# Fitting an antibody to a DNA-packaging protein

How does an antibody grip a surface where greasy side chains, charges and exposed backbone lie side by side? Covering the hydrophobic parts is favorable, but polar groups stripped of water need new partners. This site, formed by helices and loops of the DNA-packaging protein from Butyribacter intestini, poses that problem.

Target: MAEITSKHRILCGLDSNDTSEDDVLSVYLKKAQNKVVKARYPFGCTDIQREETLDSYSENVDGLLVHYYNKIGADNETAHSDSGTSRTYMKDSDFLDDIVPVADVVL

Starting antibody Fv: VH: EVQLQQSGPELVKPGASVKMSCKASGYTIKYYPIHWNKQSHGKSLEWIGYIIPYLDEPGYNHKFKGKATLTVDKSSSTAYMDVRTLTSEDSAVYYCGRFARFAIQYWGQGTTLTVSS VL: DVLMTQTPLSLPVSLGDQASISCRSSQTLLDSNGISYLEWYLQKPGQSPKLLIYKVSNRFSGVPDRFSGSGSGTDFTLKISRVEAEDLGVYYCFQNTHLPYTFGGGTKLEIK

Predicted complex (target, then binder):
Amino acid sequence: MAEITSKHRILCGLDSNDTSEDDVLSVYLKKAQNKVVKARYPFGCTDIQREETLDSYSENVDGLLVHYYNKIGADNETAHSDSGTSRTYMKDSDFLDDIVPVADVVL
Amino acid sequence: EVQLQQSGPELVKPGASVKMSCKASGYTIKYYPIHWNKQSHGKSLEWIGYIIPYLDEPGYNHKFKGKATLTVDKSSSTAYMDVRTLTSEDSAVYYCGRFARFAIQYWGQGTTLTVSS
Amino acid sequence: DVLMTQTPLSLPVSLGDQASISCRSSQTLLDSNGISYLEWYLQKPGQSPKLLIYKVSNRFSGVPDRFSGSGSGTDFTLKISRVEAEDLGVYYCFQNTHLPYTFGGGTKLEIK
Repeated sequence: MAEITSKHRILCGLDSNDTSEDDVLSVYLKKAQNKVVKARYPFGCTDIQREETLDSYSENVDGLLVHYYNKIGADNETAHSDSGTSRTYMKDSDFLDDIVPVADVVL
Repeated sequence: EVQLQQSGPELVKPGASVKMSCKASGYTIKYYPIHWNKQSHGKSLEWIGYIIPYLDEPGYNHKFKGKATLTVDKSSSTAYMDVRTLTSEDSAVYYCGRFARFAIQYWGQGTTLTVSS
Repeated sequence: DVLMTQTPLSLPVSLGDQASISCRSSQTLLDSNGISYLEWYLQKPGQSPKLLIYKVSNRFSGVPDRFSGSGSGTDFTLKISRVEAEDLGVYYCFQNTHLPYTFGGGTKLEIK
């Protein structure tokens, strides 16, 4: 899924028509989207709720996409991204803390 | 293309303050740290600090804490550095730089500050 | 603070020579994941620095493959296989593993 648009390329510092990184961006976009949805609906959601969340929290998704793209390679290790080392500027939580989770709603 | 356009040269007296700017274009400033570096004439570079625009959060080299203040205006895509209580030791070229993928990838052209009585 | 010591301070060369520049840190630059955040920048006269190498050995986009970086721990080297006129200037190593981030003193590559 995770279709990459010119907006995504520009956000990540690429020319709008440079598709050479689309496969990598698609992986990170999917990861960013899943993190945002999970932060909003820790107990699961419908497809409609997912789409509404991604629309409502598009800035959170964009921020995480840029964050993951800038950390390619060495940043796949959990300890590195979560270590709080002086080199790491941003954590996943920096993009998720303003998302208020919905209580368990199994309908 | 990514560009960082810095404000023009400054000639100021000791004890004053100066605020210099770094205007970004060709990318979305919000998501990328901006670093600031100082280079005194004929000397190496010193790292001053960074600002994370998304969080509006600066980090400073301890040598510059209280001397430099880093801010950003996301709506104008402009980062600022205010240097206070100027002395001749503050005379230098100051560079802003966009950090990504573990390095300062793009640098502004520099702002020359001269502190003279 | 991490002290970054570059040698030599000045490196006179003829065009087409190999050049080798050393950078030594006062502490290991390995983080907990075994990664060293060591970069090389070139500053030509009257210009701002430009990134050449990041994470010890990775060439930045558009950097010719005659530039190579190597090293680990505390000892790092930048090599230029065939010096061209556009390579002349001052080379700085930079570490961003430990706060505060620090530069080396610079190595001037110049025509002898």

Every structure and binding outcome here is computed, and none is measured. Numbering runs sequentially along each chain. Antibody residues are marked VH or VL, and unmarked residues are the target's.

Initially, VH Y31 and VH Y32 cover L11 and V66, VH K30 pairs with E59, and several antibody side chains surround Y89. Each design is compared with the parent, the best so far, and its swaps carry forward only if it improves on that parent.

## Around the target's long loop

Q: VH I52 touches Y89 and M90, while VL N33 meets E77. What do VH I52L and VL N33E do together?

A: The design is predicted to bind more tightly and becomes the parent. The pose shifts, leaving the leucine against M90 and the glutamate against A79, near the like-charged D82. This comparison cannot credit either swap alone.

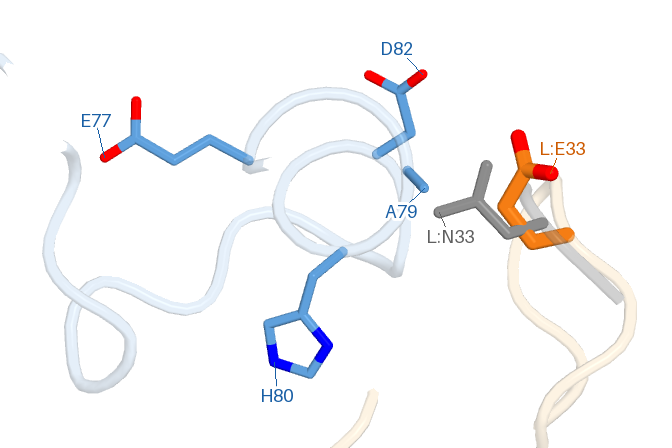
VL N33E with E77, A79 and D82, showing the old side chain in gray, the new in orange and target residues in blue. Each close-up shows one of several predicted models, with close polar atoms joined by dashes; only those that persist from model to model count as bonds in the text.

Q: VL Y37 now rests against H80. How does VL Y37K fare?

A: It is expected to be a stronger binder and is carried forward. The lysine and VL N96 both reach Y89, while VH F102 gains A74 and VL Y101 lies against S86. A slender, flexible side chain may let the loop settle more closely.

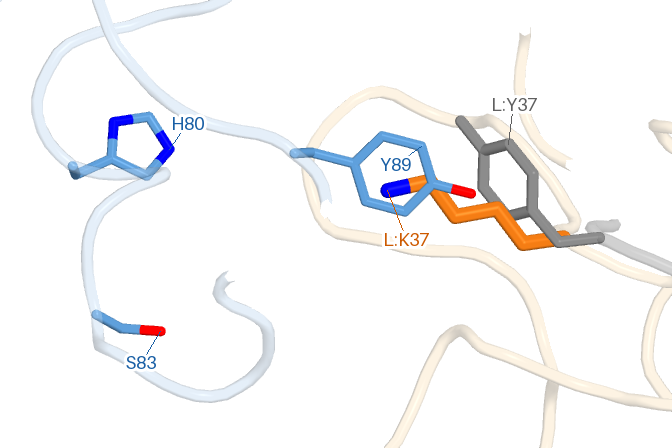
VL Y37K with H80, S83 and Y89.

Q: VH F102 contacts A74 and Y89. What happens when VH F102Y adds a hydroxyl?

A: Predicted binding is about the same, so the parent stays. The ring keeps Y89 but loses A74, and the hydroxyl apparently finds no useful partner.

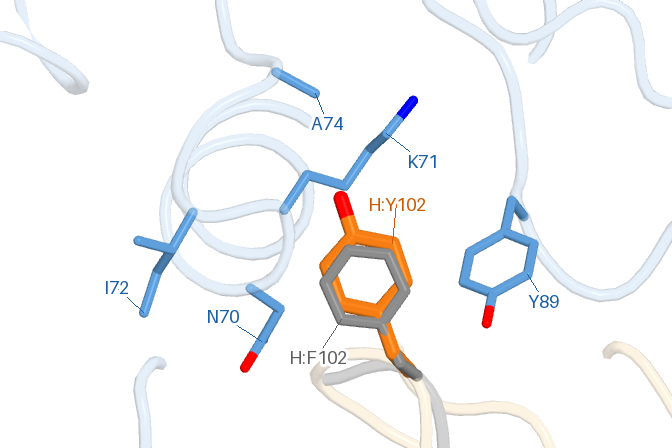
VH F102Y with K71, A74 and Y89.

## The helical patches and their rim

Q: VH L52 touches R87 and M90, and VH L55 touches M90 and D94. What follows from VH L52V with VH L55K?

A: The pair is predicted to bind more weakly. The lysine forms a salt bridge with D94, but the valine loses R87, the pose shifts and several VH residues release T88. The new bridge may not repay that lost packing.

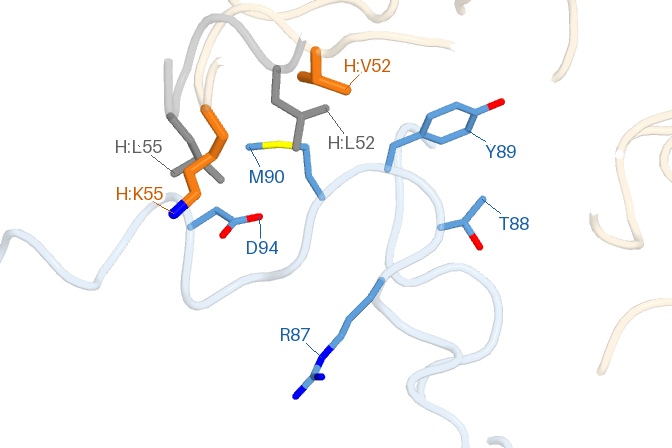
VH L52V and VH L55K with R87, M90 and D94.

Q: VH Y32 hydrogen-bonds to the L11 backbone and contacts V66 and N70, while VH P33 meets T88. What about VH Y32V with VH P33I?

A: A far weaker binder is expected. The valine only grazes V66, and the isoleucine skims R87 through Y89. Losing the tyrosine's hydrogen bond or the proline's rigidity could be responsible.

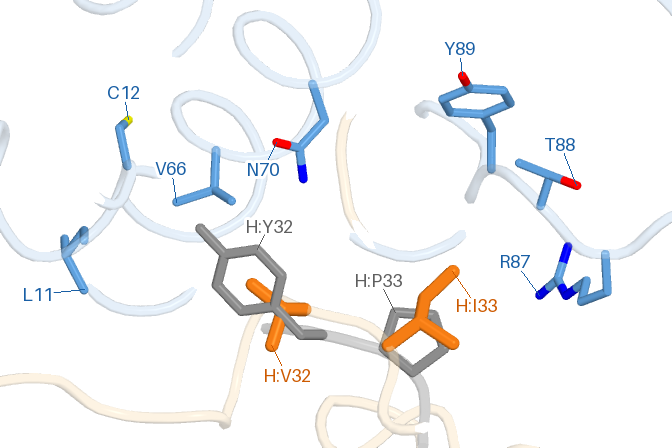
VH Y32V and VH P33I with L11, V66 and T88.

Q: VL K55 just brushes G73. What does removing its charge with VL K55Q do?

A: This design is predicted to bind more weakly. The glutamine has no lasting target contact, and packing around T88 and Y89 thins. The lysine may support the interface indirectly.

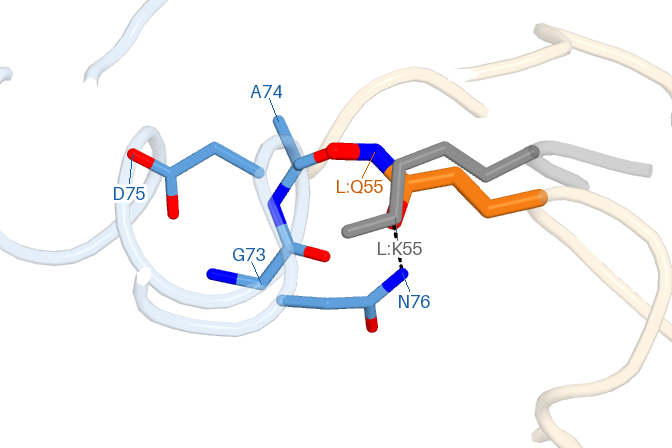
VL K55Q with G73, A74 and D75.

Q: VH T28 lies against L11. How does the more hydrophobic VH T28V compare?

A: Expected binding is essentially unchanged, and threonine stays. The similarly shaped valine also touches L11, suggesting that the hydroxyl matters little.

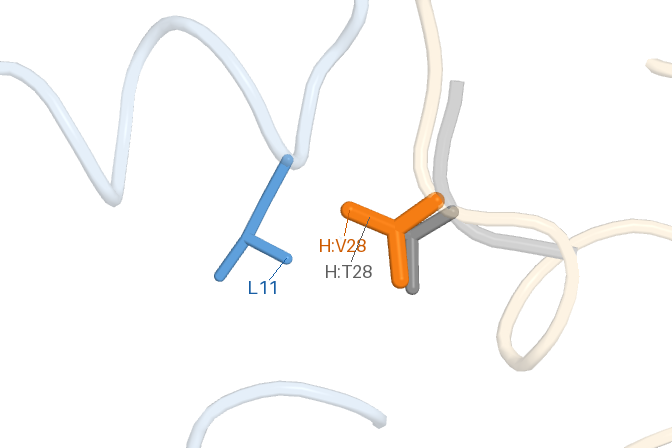
VH T28V with L11.

## The surfaces near M90 and N70

Q: VH L52 contacts R87 and M90. What if VH L52I restores the starting residue?

A: The result is expected to be a weaker binder. Isoleucine keeps both partners, though VL N96 loses its packing against Y89. Both isoleucine and the earlier valine branch next to the backbone, a shape that may fit less well than leucine's.

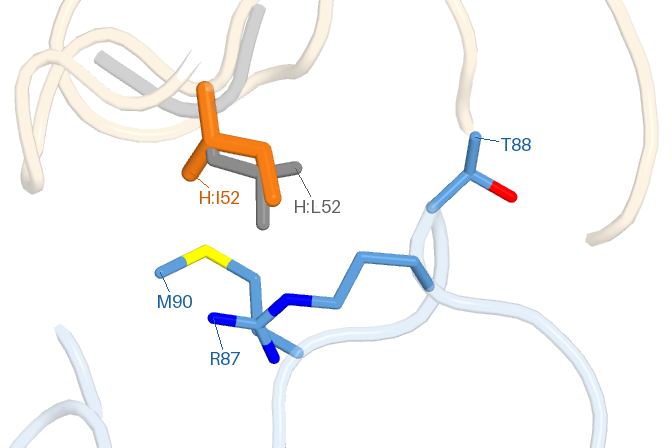
VH L52I with R87, T88 and M90.

Q: VH P33 sits against T88, and VH R101 against N70. What comes of VH P33L plus VH R101H?

A: Binding is predicted to be far weaker. No reliable pose emerges, so contacts cannot explain it. Both designs that replace this proline fare poorly, but each carries a second swap.

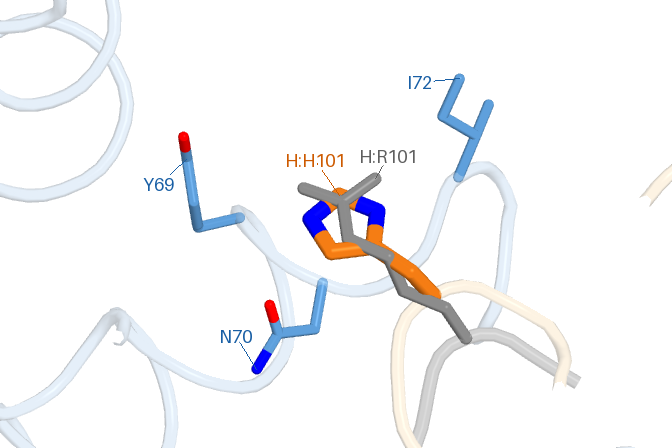
VH R101H with Y69, N70 and I72.

Q: VH Y54 covers M90 and F95. How does VH Y54R do?

A: It is predicted to bind far more weakly, and its placement is uncertain. Despite acidic residues nearby, this hydrophobic patch probably suits an aromatic ring better than a charge.

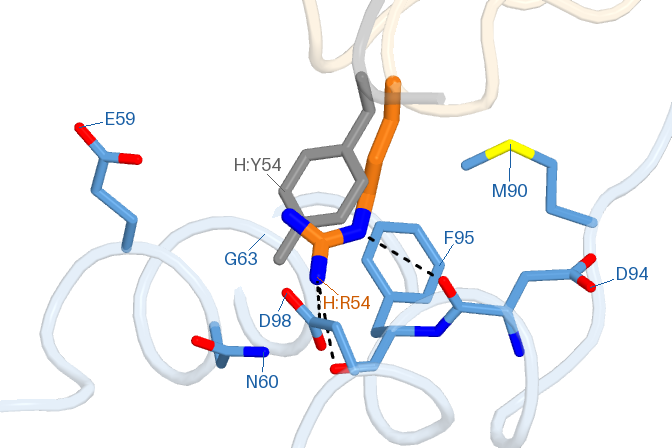
VH Y54R with M90, D94 and F95.

Q: VH F102 lies against A74 and Y89. What is the effect of VH F102L?

A: A weaker binder is expected. Leucine retains both partners, while VH P33 loses T88. Since tyrosine is tolerated, a broad, flat ring seems to matter more than hydrophobicity alone.

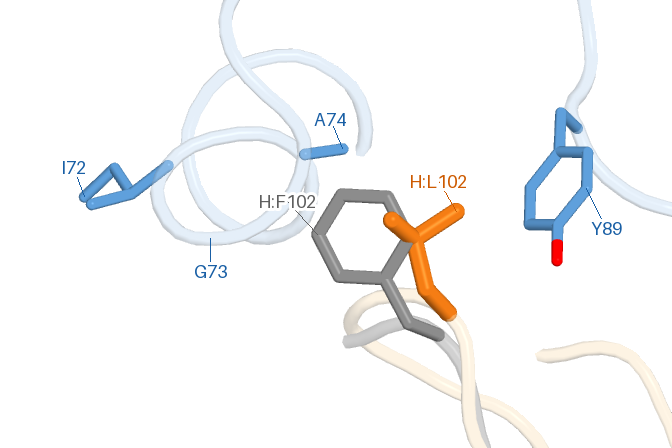
VH F102L with A74 and Y89.

## Charged and polar contacts

Q: VH E57 forms a salt bridge with R87, and VH A100 grazes N70. Where do VH E57L and VH A100D lead?

A: The design is predicted to bind far more weakly, with no dependable pose. Removing the bridge could be costly, as could burying an aspartate, and the two cannot be separated here.

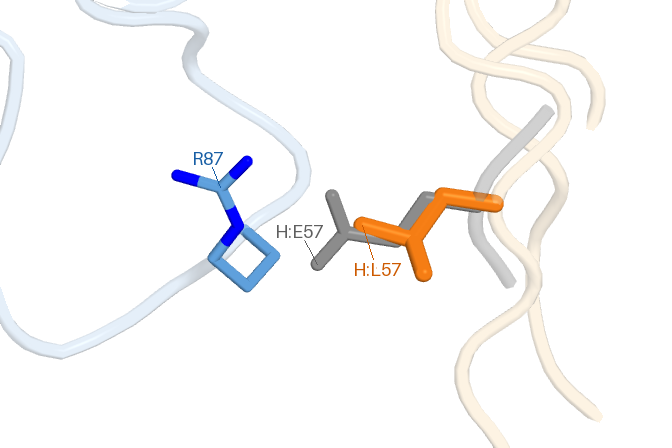
VH E57L with R87.

Q: VL K55 lightly touches G73. What happens with VL K55R, which keeps the charge?

A: It is expected to be a far weaker binder, and the complex cannot be modelled with confidence. With glutamine also unfavorable, lysine's shape and charge may both count, though its slight contact does not explain so large an effect.

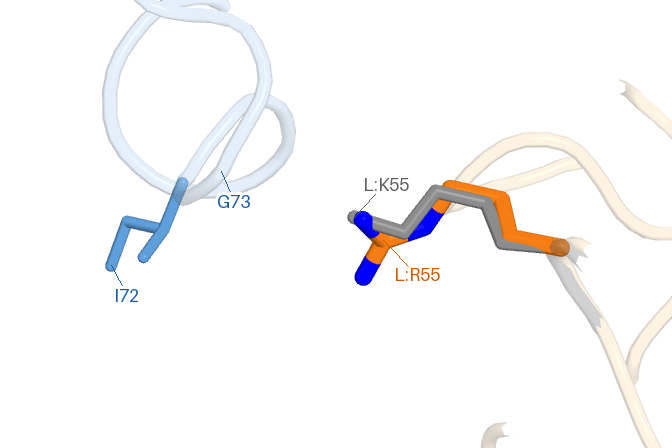
VL K55R laid onto the parent's pose, with I72 and G73.

Q: VH R101 leans on N70. How does VH R101L compare?

A: Predicted binding is far weaker. Leucine still meets N70, but VL K37 loses Y89, VL N96 loses its hydrogen bond to Y89, and VH L52 leaves R87. Arginine's long, polar side chain may keep the wider interface aligned.

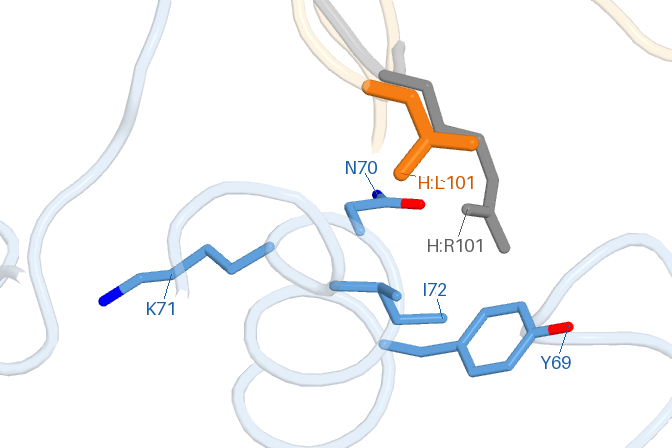
VH R101L with Y69, N70 and I72.

Q: VH Y54 contacts M90 and F95, while VL N96 touches and hydrogen-bonds to Y89. What do VH Y54T and VL N96L produce?

A: This pair is predicted to bind far more weakly and yields no trustworthy pose. One swap removes a ring and the other a hydrogen-bonding amide, so either could be responsible.

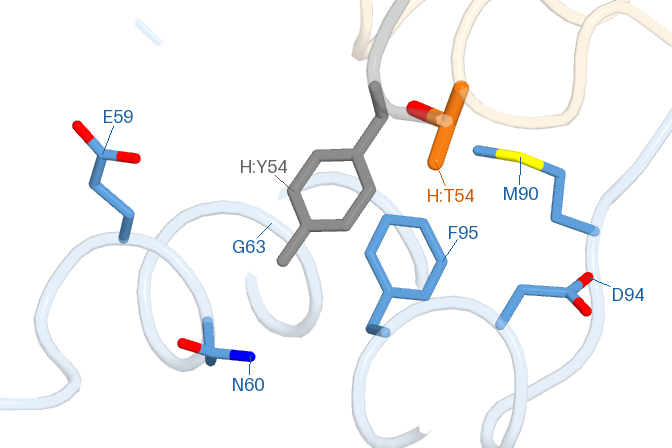
VH Y54T with M90 and F95.

## The VL edge

Q: VL E33 skims N76, E77 and S81. What does reversing its charge with VL E33K do?

A: The design is expected to be a weaker binder. Lysine reaches E77 without a salt bridge, VH P33 loses T88, and VL Y101 shifts its packing from S86 to T88. These rearrangements may outweigh any charge attraction.

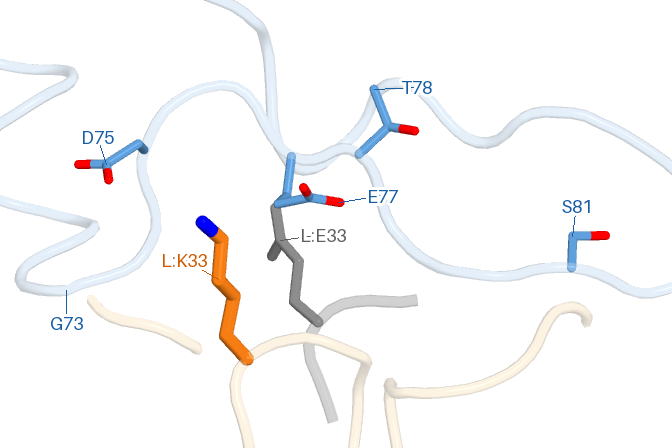
VL E33K with D75, E77 and S81.

Q: VL E33 has those same glancing contacts, and VL L99 rests on T85 and S86. What about VL E33D with VL L99E?

A: It is predicted to bind more tightly and becomes the parent. The aspartate makes no persistent contact, while the glutamate hydrogen-bonds to the R87 backbone and VL N96 gains a backbone hydrogen bond to S86. Better pairing with these polar groups is a plausible reason, though neither swap is tested alone.

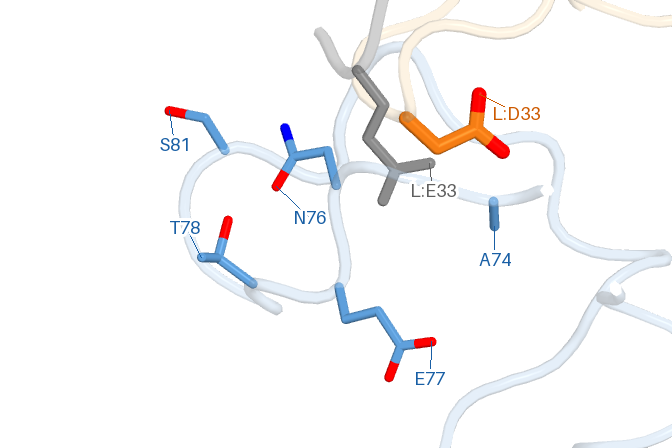
VL E33D with N76, E77 and S81.

## The whole interface

That design is the best overall, carrying VH I52L, VL N33D, VL Y37K and VL L99E relative to the start. It is expected to be a far stronger binder than the starting antibody, and its interface is modelled with confidence.

Final Fv: VH: EVQLQQSGPELVKPGASVKMSCKASGYTIKYYPIHWNKQSHGKSLEWIGYILPYLDEPGYNHKFKGKATLTVDKSSSTAYMDVRTLTSEDSAVYYCGRFARFAIQYWGQGTTLTVSS VL: DVLMTQTPLSLPVSLGDQASISCRSSQTLLDSDGISKLEWYLQKPGQSPKLLIYKVSNRFSGVPDRFSGSGSGTDFTLKISRVEAEDLGVYYCFQNTHEPYTFGGGTKLEIK

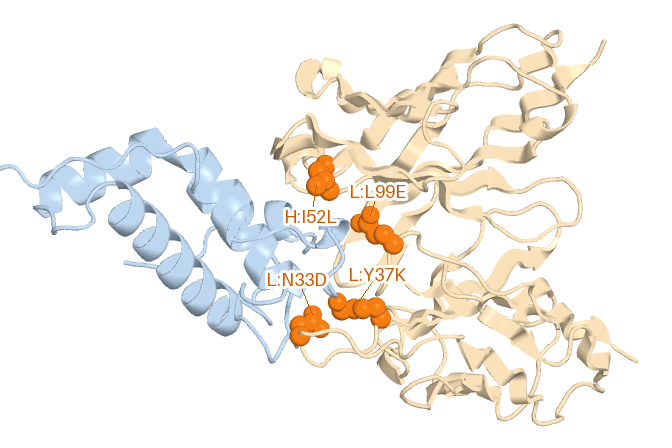
The final complex, with the target pale blue, the antibody pale orange and side chains that differ from the start as orange spheres.

What does this target want? On its hydrophobic patches, the predictions favor aromatic rings: VH Y31 and VH Y32 over L11 and V66, VH Y54 against F95, and phenylalanine or tyrosine at VH 102 beside Y89. Against R87 and M90, they prefer leucine to isoleucine at VH 52.

Along S86 to Y89, they favor polar partners: VH H35 at T88, VL K37 and VL N96 at Y89, and possibly VL E99 at the R87 backbone. The best design also has salt bridges from VH K30 to E59 and from VH E57 to R87.

The predictions argue against trading the rings for smaller or charged side chains, replacing VH R101 or VL K55, and adding a lysine merely because a target acid is nearby. Above all, they favor keeping the packing around T88 and Y89 intact.